# Reading an antibody interface with a NifU domain

The target is a bacterial NIF system FeS cluster assembly protein containing a NifU C-terminal domain, and the binder is an antibody Fv.

Target sequence: MTQAWDDLPPTREAVESWLDQIRPALVADGGNVELNVVDRDGTVRIALEGACTDCPTRLATLRPGIEEPLREALAGIPAVIAVDS

Starting Fv: VH: EVQLQESGPSLVKPSQTLSLTCSVTGDSITKDFWSWIRKFPGNKLEYMGYIFSAASTNYHPSLKSRISITRDTSKNQYYLQLNSVTTEDTATYYCARFAFNYWGQGTSVTVSS VL: DIVLTQSPATLSVTPGDSVSLSCRASQSVGVNLHWYQQKSHESPRLLIKYESQLHSGIPSRFSGSGSGTDFTLSINSVETEDFGMYFCQQNNPGLGTFGGGTKLEIK

The predicted pose of the binder on its target:
């Protein structure tokens, strides 16, 4: 019954805009994030840089810590994948 | 379901430090970014800052010299400290999850002699 | 800082009216514009995210439109529970800022 535009993949602009919100905090902790691509199905591929001295686990924590809030904010993202730079 | 609740003093004297606690239930605070927002008399909202970890924070430029947001993952709580308050810091203070889809009820803080 | 200017400051309407609330940004924010409702003695509630995306659980009488610098929140057939404050918010780039709000009140 329900069909909504929020099932569509997000634009690259929307994802990049969201990432810009957290970049200041990542940079303050010696890291960063780069958007690689938003796939046709909405999968977001990111490259994580640097290390977070206070992160409990670096990539394993930071990727899920980005995925959950990103998917909460933007519809149409089936997964967030960390890629090598 | 995620719930947030602010706690702390309702009255603070000028020049002192305002300290507030946000208690989070329903999810671990390690899985997201967590925010402090305040609403001044006259309905003006200000995004004060957010935290992900001890070194992963971002603060409003006008507050950067006197604000600190910290967390305690063992208690699933995060904190606001605002130093050197004046009457202009009188506001209702809210904690909220980063997407602003979950907010605390707010706590009213008056800065007065 | 990006300044968000909301107009009108107060909008007096009768239930059943359709209304539009304006938010203008001092520079382009792309689609990074969000709308919140705050009723008396309540916390803000997210209505619209990313210009036009209706948040889960928000009635379909709410809609958002616009882009760049000019944005509109529309309420089709205002209901009594809709009275309160409405804020726009942007967060591109940086921490983000809120508009000054529009008060929707019963005529």
């Amino acid at each position: 019954m329900t069909q909504a535009w929020d099932d569509l993949p997000p634009t690259r602009e929307a994802v990049e805009s969201w990432l810009d919100q957290i970049r200041p905090a990542l940079v303050a902790d010696g890291g960063n994030v780069e958007l690689n691509v938003v796939d046709r199905d909405g999968t977001v591929r990111i490259a994580l840089e640097g290390a977070c001295t206070d992160c409990p686990t670096r990539l394993a924590t930071l990727r899920p810590g980005i995925e959950e809030p990103l998917r909460e904010a933007l519809a149409g993202i089936p997964a967030v994948i960390a890629v090598d730079s | 379901e995620v719930q947030l609740q602010e706690s702390g003093p309702s009255l603070v004297k000028p020049s002192q430090t305002l300290s507030l606690t946000c208690s989070v239930t329903g999810d671990s605070i390690t899985k997201d970014f967590w925010s402090w927002i305040r609403k001044f008399p006259g309905n003006k909202l200000e995004y004060m800052g957010y935290i992900f970890s001890a070194a992963s924070t971002n603060y409003h430029p006008s507050l950067k010299s006197r604000i600190s947001i910290t967390r305690d993952t063992s208690k699933n709580q995060y904190y606001l400290q605002l130093n050197s308050v004046t009457t202009e810091d009188t506001a209702t203070y809210y904690c909220a999850r980063f997407a602003f889809n979950y907010w605390g009820q707010g706590t009213s803080v008056t800065v007065s002699s | 800082d990006i300044v968000l200017t909301q107009s009108p400051a107060t909008l007096s309407v009768t239930p059943g009216d359709s209304v539009s609330l304006s938010c203008r940004a001092s520079q382009s924010v792309g689609v990074n514009l969000h709308w919140y409702q705050q009723k008396s003695h309540e916390s803000p509630r997210l209505l619209i995210k990313y210009e036009s995306q209706l948040h889960s659980g928000i009635p379909s009488r709410f809609s958002g439109s616009g882009s760049g610098t000019d944005f509109t929140l529309s309420i089709n057939s205002v209901e009594t529970e809709d009275f309160g404050m409405y804020f726009c918010q942007q967060n591109n780039p940086g921490l983000g800022t809120f508009g000054g709000g529009t008060k929707l009140e019963i005529k």

The site is mostly helical. One stretch of the target runs from E13 to D29, with hydrophobic W18, I22 and A25 near polar S17 and Q21. Another runs from around P64 to L74 and includes acidic E68 and E72.

HC and LC mark residues of the antibody's heavy and light chains, numbered sequentially along each chain, and unprefixed residues belong to the target. Each mutant is compared with the parent, the best design up to that point. All structures and binding changes here come from a computational model that assesses predicted interfaces, and none is measured.

## LC N91Q

Q: What happens when this CDR-L3 asparagine becomes glutamine?

A: The mutation is predicted to be very harmful. In the parent, LC N91 lies against target Q21 and hydrogen-bonds to it, whereas the mutant cannot be placed on the target with confidence. Glutamine keeps the amide but holds it one methylene farther out, which may be a poor fit in these surroundings. The parent stays.

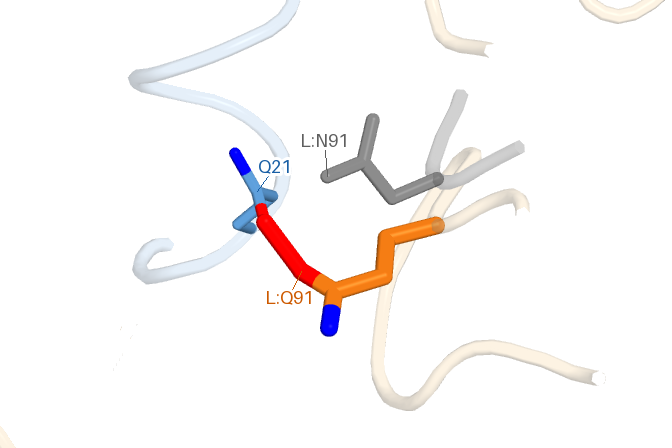
LC N91Q is shown with target Q21, with the old side chain gray, the new one orange and target residues blue. Throughout, dashed lines are the polar contacts of just the one model drawn; some don't hold up in repeat predictions, and the text doesn't count them.

## HC F52Y + LC Y50R

Q: How does the Fv take a new hydroxyl in CDR-H2 together with an arginine in CDR-L2?

A: It comes out far behind in the prediction, and neither mutation is kept. The parent rests HC F52 on target L62 and G65, and LC Y50 on L74. No reliable binding mode emerges for the mutant. Both rings meet nonpolar surface, where a hydroxyl or a charge could lose water without finding a partner, but the pair does not reveal which mutation is responsible.

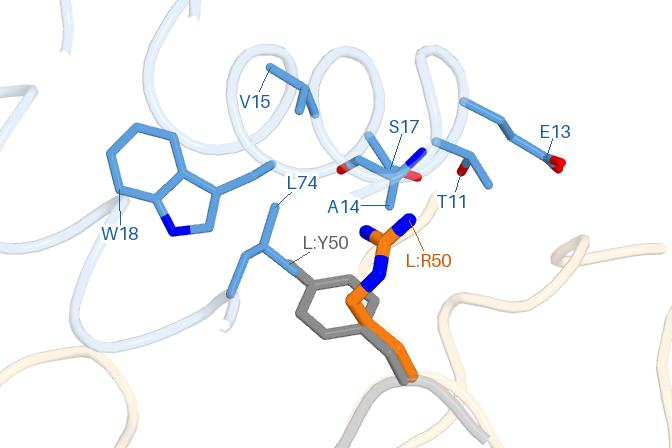
LC Y50R is shown with target residues including A14, W18 and L74.

## LC G94R

Q: Can a glycine in CDR-L3 give way to arginine?

A: The prediction puts this mutant far behind. LC G94 only grazes target Q21, yet with arginine the model finds no convincing complex. Glycine permits backbone angles that other residues resist and takes up very little room, so either loop shape or crowding could be the problem. Glycine stays.

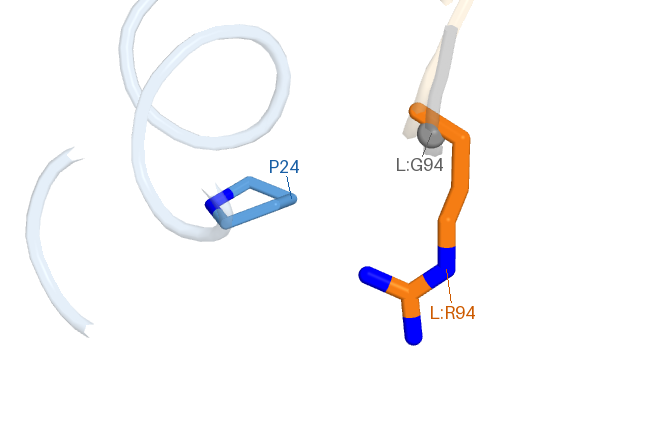
LC G94R is shown with target P24.

## HC A55G

Q: What does removing a single methyl group from CDR-H2 do?

A: It is predicted to be harmful, so the parent stands. HC A55 sits against target D29, while glycine makes no lasting contact. HC F52 picks up A25 and L26, but HC S56 loses A25 and LC Q53 loses W5. The missing methyl and a more flexible loop may together account for the cost.

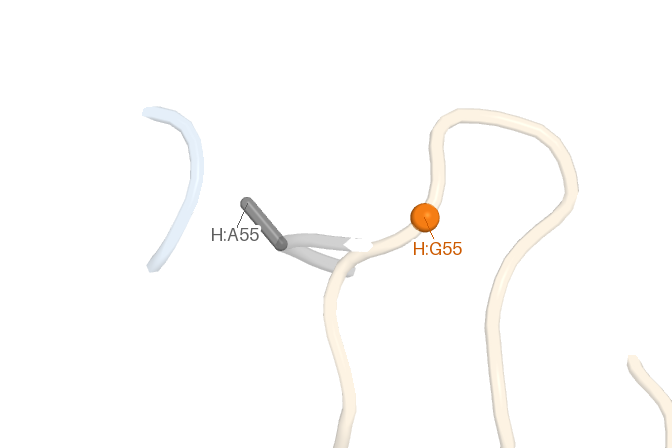
The close-up shows HC A55G, with no target residue near enough to draw.

## LC S52D

Q: What follows from placing an aspartate in CDR-L2?

A: A large loss is predicted, and the mutation is dropped. LC S52 has no persistent contact with the target, and the mutant has no trustworthy placement, so contacts do not explain the result. Repulsion from this acidic target or a disturbed loop is possible.

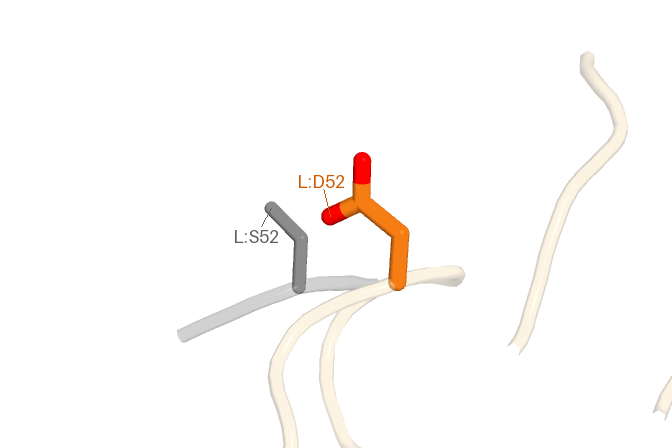
The close-up shows LC S52D, with no target residue within drawing range.

## HC T57L

Q: How does leucine compare with threonine at this CDR-H2 position?

A: Leucine comes out ahead in the prediction, and this mutant becomes the parent. HC T57 brushes target P24, A25 and A28, while leucine brushes only A25. No added contact accounts for the gain. Replacing a polar, beta-branched side chain may let the loop settle more comfortably.

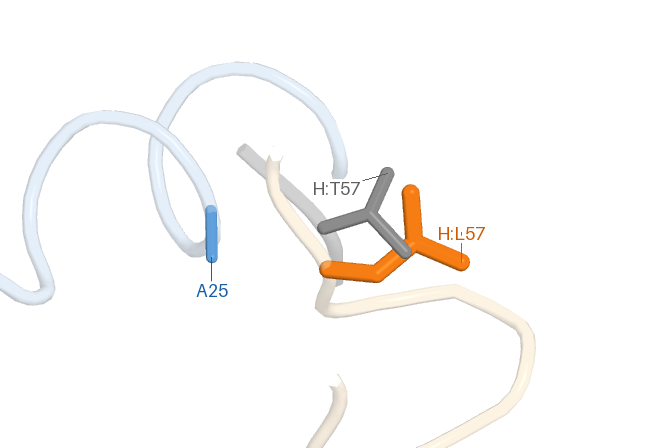
HC T57L is shown with target A25.

## HC F33I + HC S56T

Q: What comes of beta-branched residues in both CDR-H1 and CDR-H2?

A: The pair is predicted to be very harmful and is not carried forward. In the parent, HC F33 leans on target I22 and HC S56 on A25, but the mutant's position is uncertain. Isoleucine lacks the reach and flat face of phenylalanine, and threonine adds bulk close to the backbone. Either could spoil the fit.

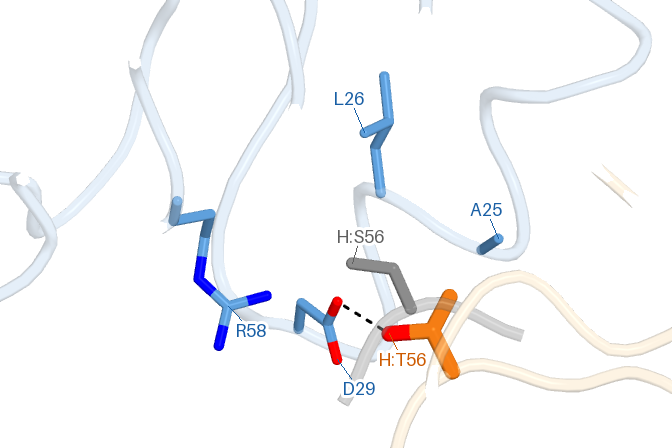
HC S56T is shown with target A25, L26, D29 and R58.

## HC Y50V

Q: Can valine stand in for this CDR-H2 tyrosine?

A: Valine comes out far behind in the prediction. HC Y50 both covers target A25 and hydrogen-bonds to the backbone of Q21. Valine is much shorter and has no hydroxyl, so it probably does neither job, and the model cannot settle on a complex. Tyrosine is retained.

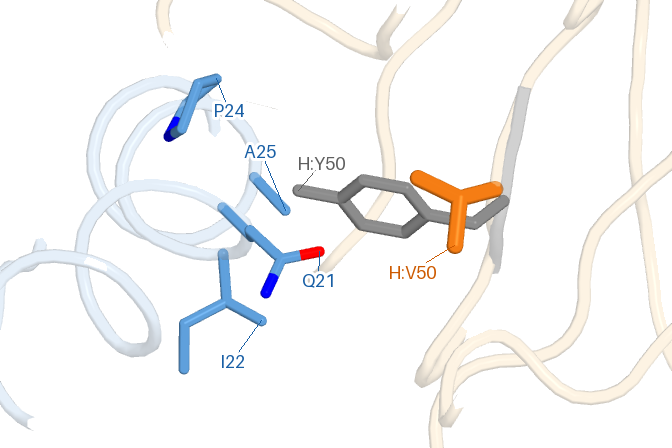
HC Y50V is shown with target Q21, I22, P24 and A25.

## HC L57T + LC N92D

Q: What if threonine returns to CDR-H2 while CDR-L3 gains an aspartate?

A: The combination is predicted to be harmful, leaving the parent unchanged. HC T57 resumes its light touches on target P24, A25 and A28. LC N92 only skims S17 in the parent, while aspartate presses against it and hydrogen-bonds to it. However, the new carboxylate lies near target D20, LC N32 loses its bond to S17, and HC D32 comes close to E72.

Repulsion between like charges may offset the new bond. The mutant also undoes a favorable mutation, so the loss cannot be pinned on aspartate.

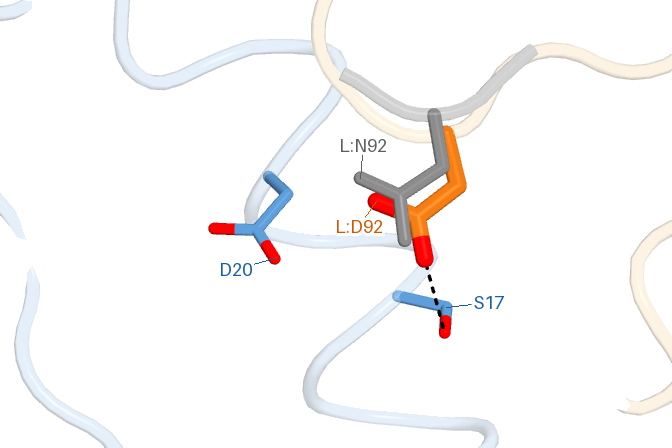
LC N92D is shown with target S17 and D20.

## LC N32S

Q: What is the effect of shortening this CDR-L1 asparagine to serine?

A: The mutation is predicted to be helpful and joins HC T57L in the parent. Both side chains hydrogen-bond to target S17, so the differences lie elsewhere. LC V31 now meets E13 and HC F33 reaches P69, while HC F52 leaves L62. A shorter side chain making the same bond may let the Fv sit closer to the helix.

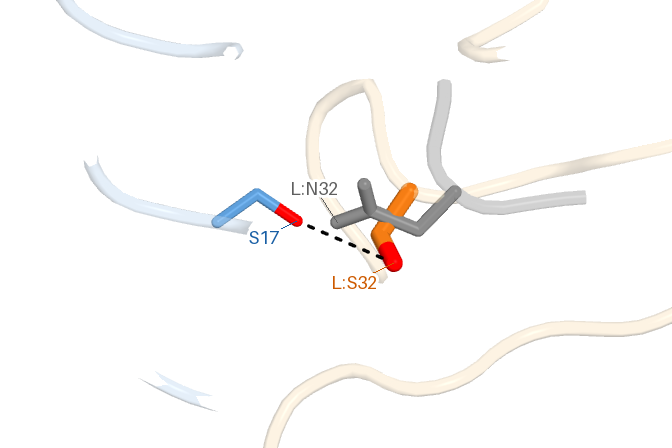
LC N32S is shown with target S17.

## HC S56L + LC N91Q

Q: How does leucine in CDR-H2 fare alongside glutamine in CDR-L3?

A: Together they come out ahead in the prediction, and both enter the parent. HC S56 hydrogen-bonds to target D29, whereas leucine gives up that bond and nestles against A25, L26 and D29, a largely nonpolar patch. LC Q91 still lies against Q21, but its hydrogen bonding moves to S17 and involves backbone atoms on both sides. HC F33 gains G65, while HC A55 loses D29 and HC N101 no longer packs against E72.

Recall that LC N91Q alone is predicted to be very harmful in the starting design. The smaller LC S32 may now leave room for it, or leucine may compensate. Neither mutation is tested alone on this parent, so the credit belongs to the pair.

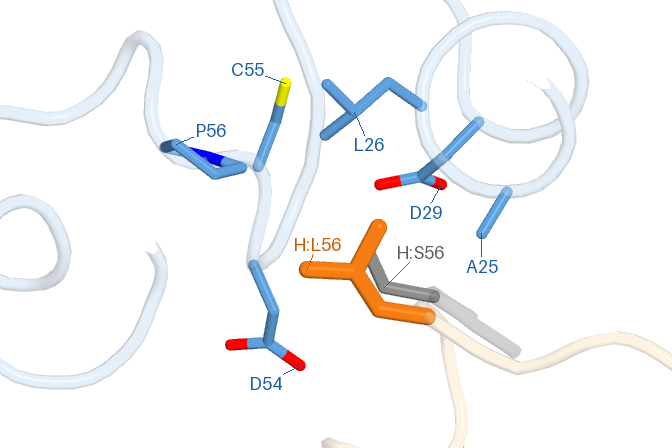
HC S56L is shown with target residues including A25, L26 and D29.

## HC F33Y + HC F98Y

Q: What happens when phenylalanines in CDR-H1 and CDR-H3 each gain a hydroxyl?

A: The predicted harm is large, and both phenylalanines stay. HC F33 lies on target I22, G65 and P69, and HC F98 on W18, Q21 and I22. The mutant yields no dependable complex. These rings share a mostly hydrophobic surface that may offer a hydroxyl neither space nor a partner, although one of the mutations could carry the whole penalty.

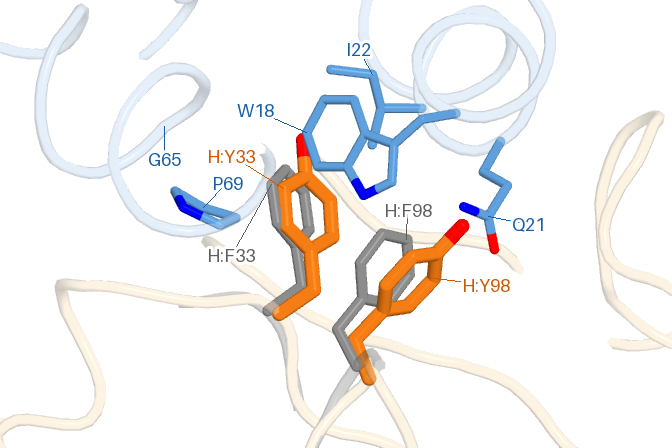
HC F33Y + HC F98Y is shown with target W18, Q21, I22, G65 and P69.

## HC L56P

Q: Does proline suit this position in CDR-H2?

A: Proline comes out far behind in the prediction and is discarded. Leucine spans target A25, L26 and D29, while the proline mutant has no clear placement. Proline is nonpolar too, but it is shorter, restricts the backbone and lacks an amide hydrogen, so it may distort the loop.

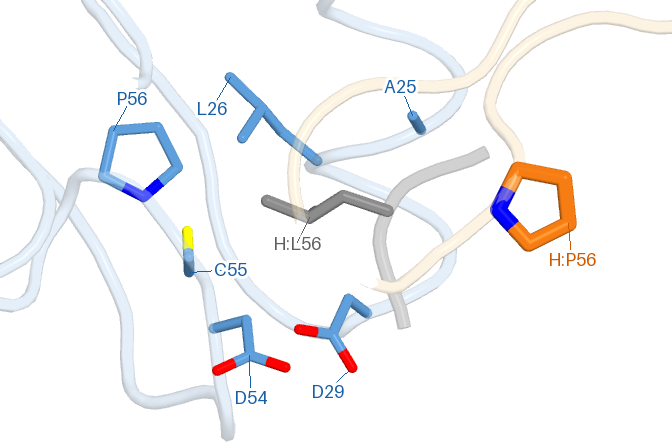
HC L56P is shown with target residues including A25, L26 and D29.

## HC L56G

Q: And what does glycine do at the same position?

A: Glycine is predicted to be harmful, though less so than proline, and leucine remains. It makes only glancing contact with target A25 and D29 and loses L26. HC F33 slips off G65 and HC F52 trades P64 for L62, while HC N58 gains packing on P24 and HC N101 on E72. Because a complex is still modelled, this comparison suggests that the leucine side chain contributes useful packing.

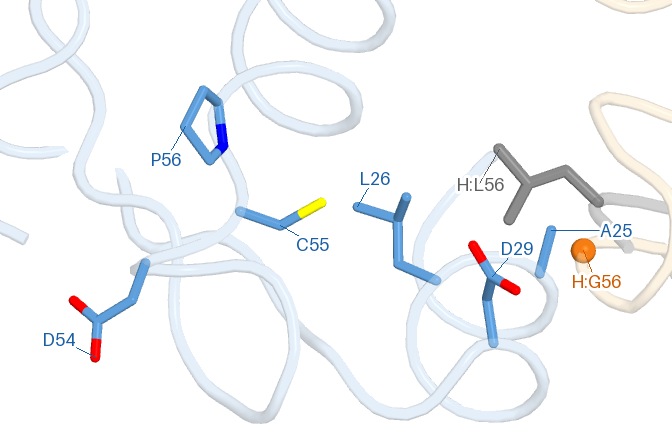
HC L56G is shown with target residues including A25, L26 and D29.

## LC L54V

Q: What does trimming this CDR-L2 leucine to valine do?

A: It is predicted to be harmless, with no clear gain, so the parent is kept. Neither side chain holds a contact with the target, which is consistent with a conservative swap outside the interface.

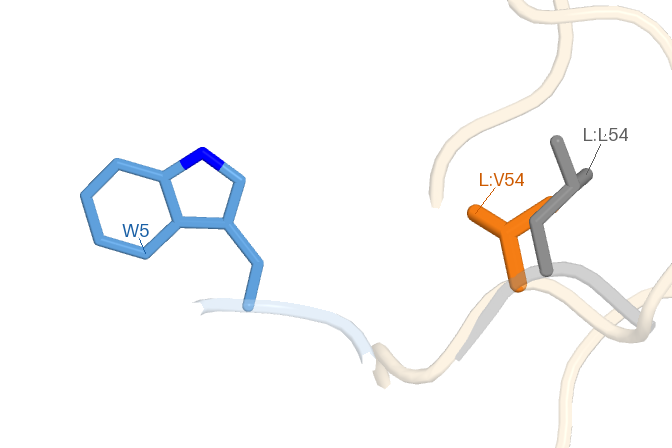
LC L54V is shown with target W5.

## The resulting Fv and what the target wants

The best design carries HC S56L + HC T57L + LC N32S + LC N91Q. It comes out far ahead of the start in the prediction, with a confidently modelled interface.

Final Fv: VH: EVQLQESGPSLVKPSQTLSLTCSVTGDSITKDFWSWIRKFPGNKLEYMGYIFSAALLNYHPSLKSRISITRDTSKNQYYLQLNSVTTEDTATYYCARFAFNYWGQGTSVTVSS VL: DIVLTQSPATLSVTPGDSVSLSCRASQSVGVSLHWYQQKSHESPRLLIKYESQLHSGIPSRFSGSGSGTDFTLSINSVETEDFGMYFCQQQNPGLGTFGGGTKLEIK

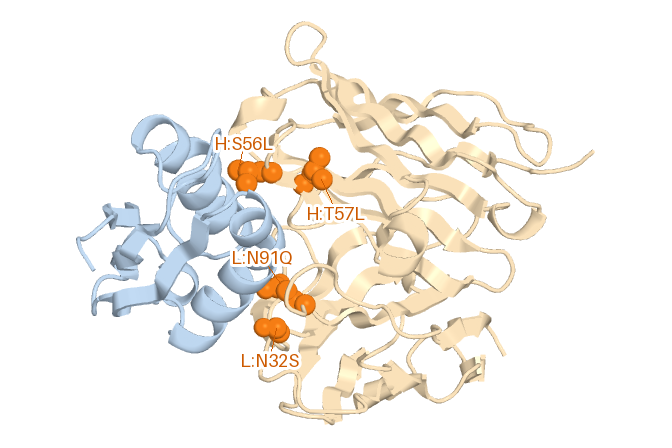
The whole final complex is shown with the target pale blue, the binder pale orange and side chains that differ from the start as orange spheres.

The predictions favor an aromatic center, with HC F33 and HC F98 around target I22, HC F52 on P64 and G65, and LC Y50 on A14 and L74. Those rings are varied only in paired mutants, so their individual importance is uncertain. HC Y50 suits target Q21 and A25, which call for both a hydroxyl and a ring. Nearby, leucine is favored at HC 56 to cover A25, L26 and D29, and at HC 57 for less obvious reasons.

Polar contacts frame this center. Target S17 is matched by small LC S32 and, in this setting, LC Q91. Target D20 bonds backbone to backbone with LC G94. Target E72 forms a salt bridge with HC R97 and a hydrogen bond with HC N101, and D54 bonds to HC S53, though these three antibody positions are untested.

The predictions argue against shrinking the rings or making them more polar, against glycine at HC 55, against glycine or proline at HC 56, and against arginine at LC 94. They disfavor aspartate at LC 52 and, less conclusively, at LC 92 beside target D20. They also favor judging each mutation with its neighbors, since LC Q91 comes out ahead only in company.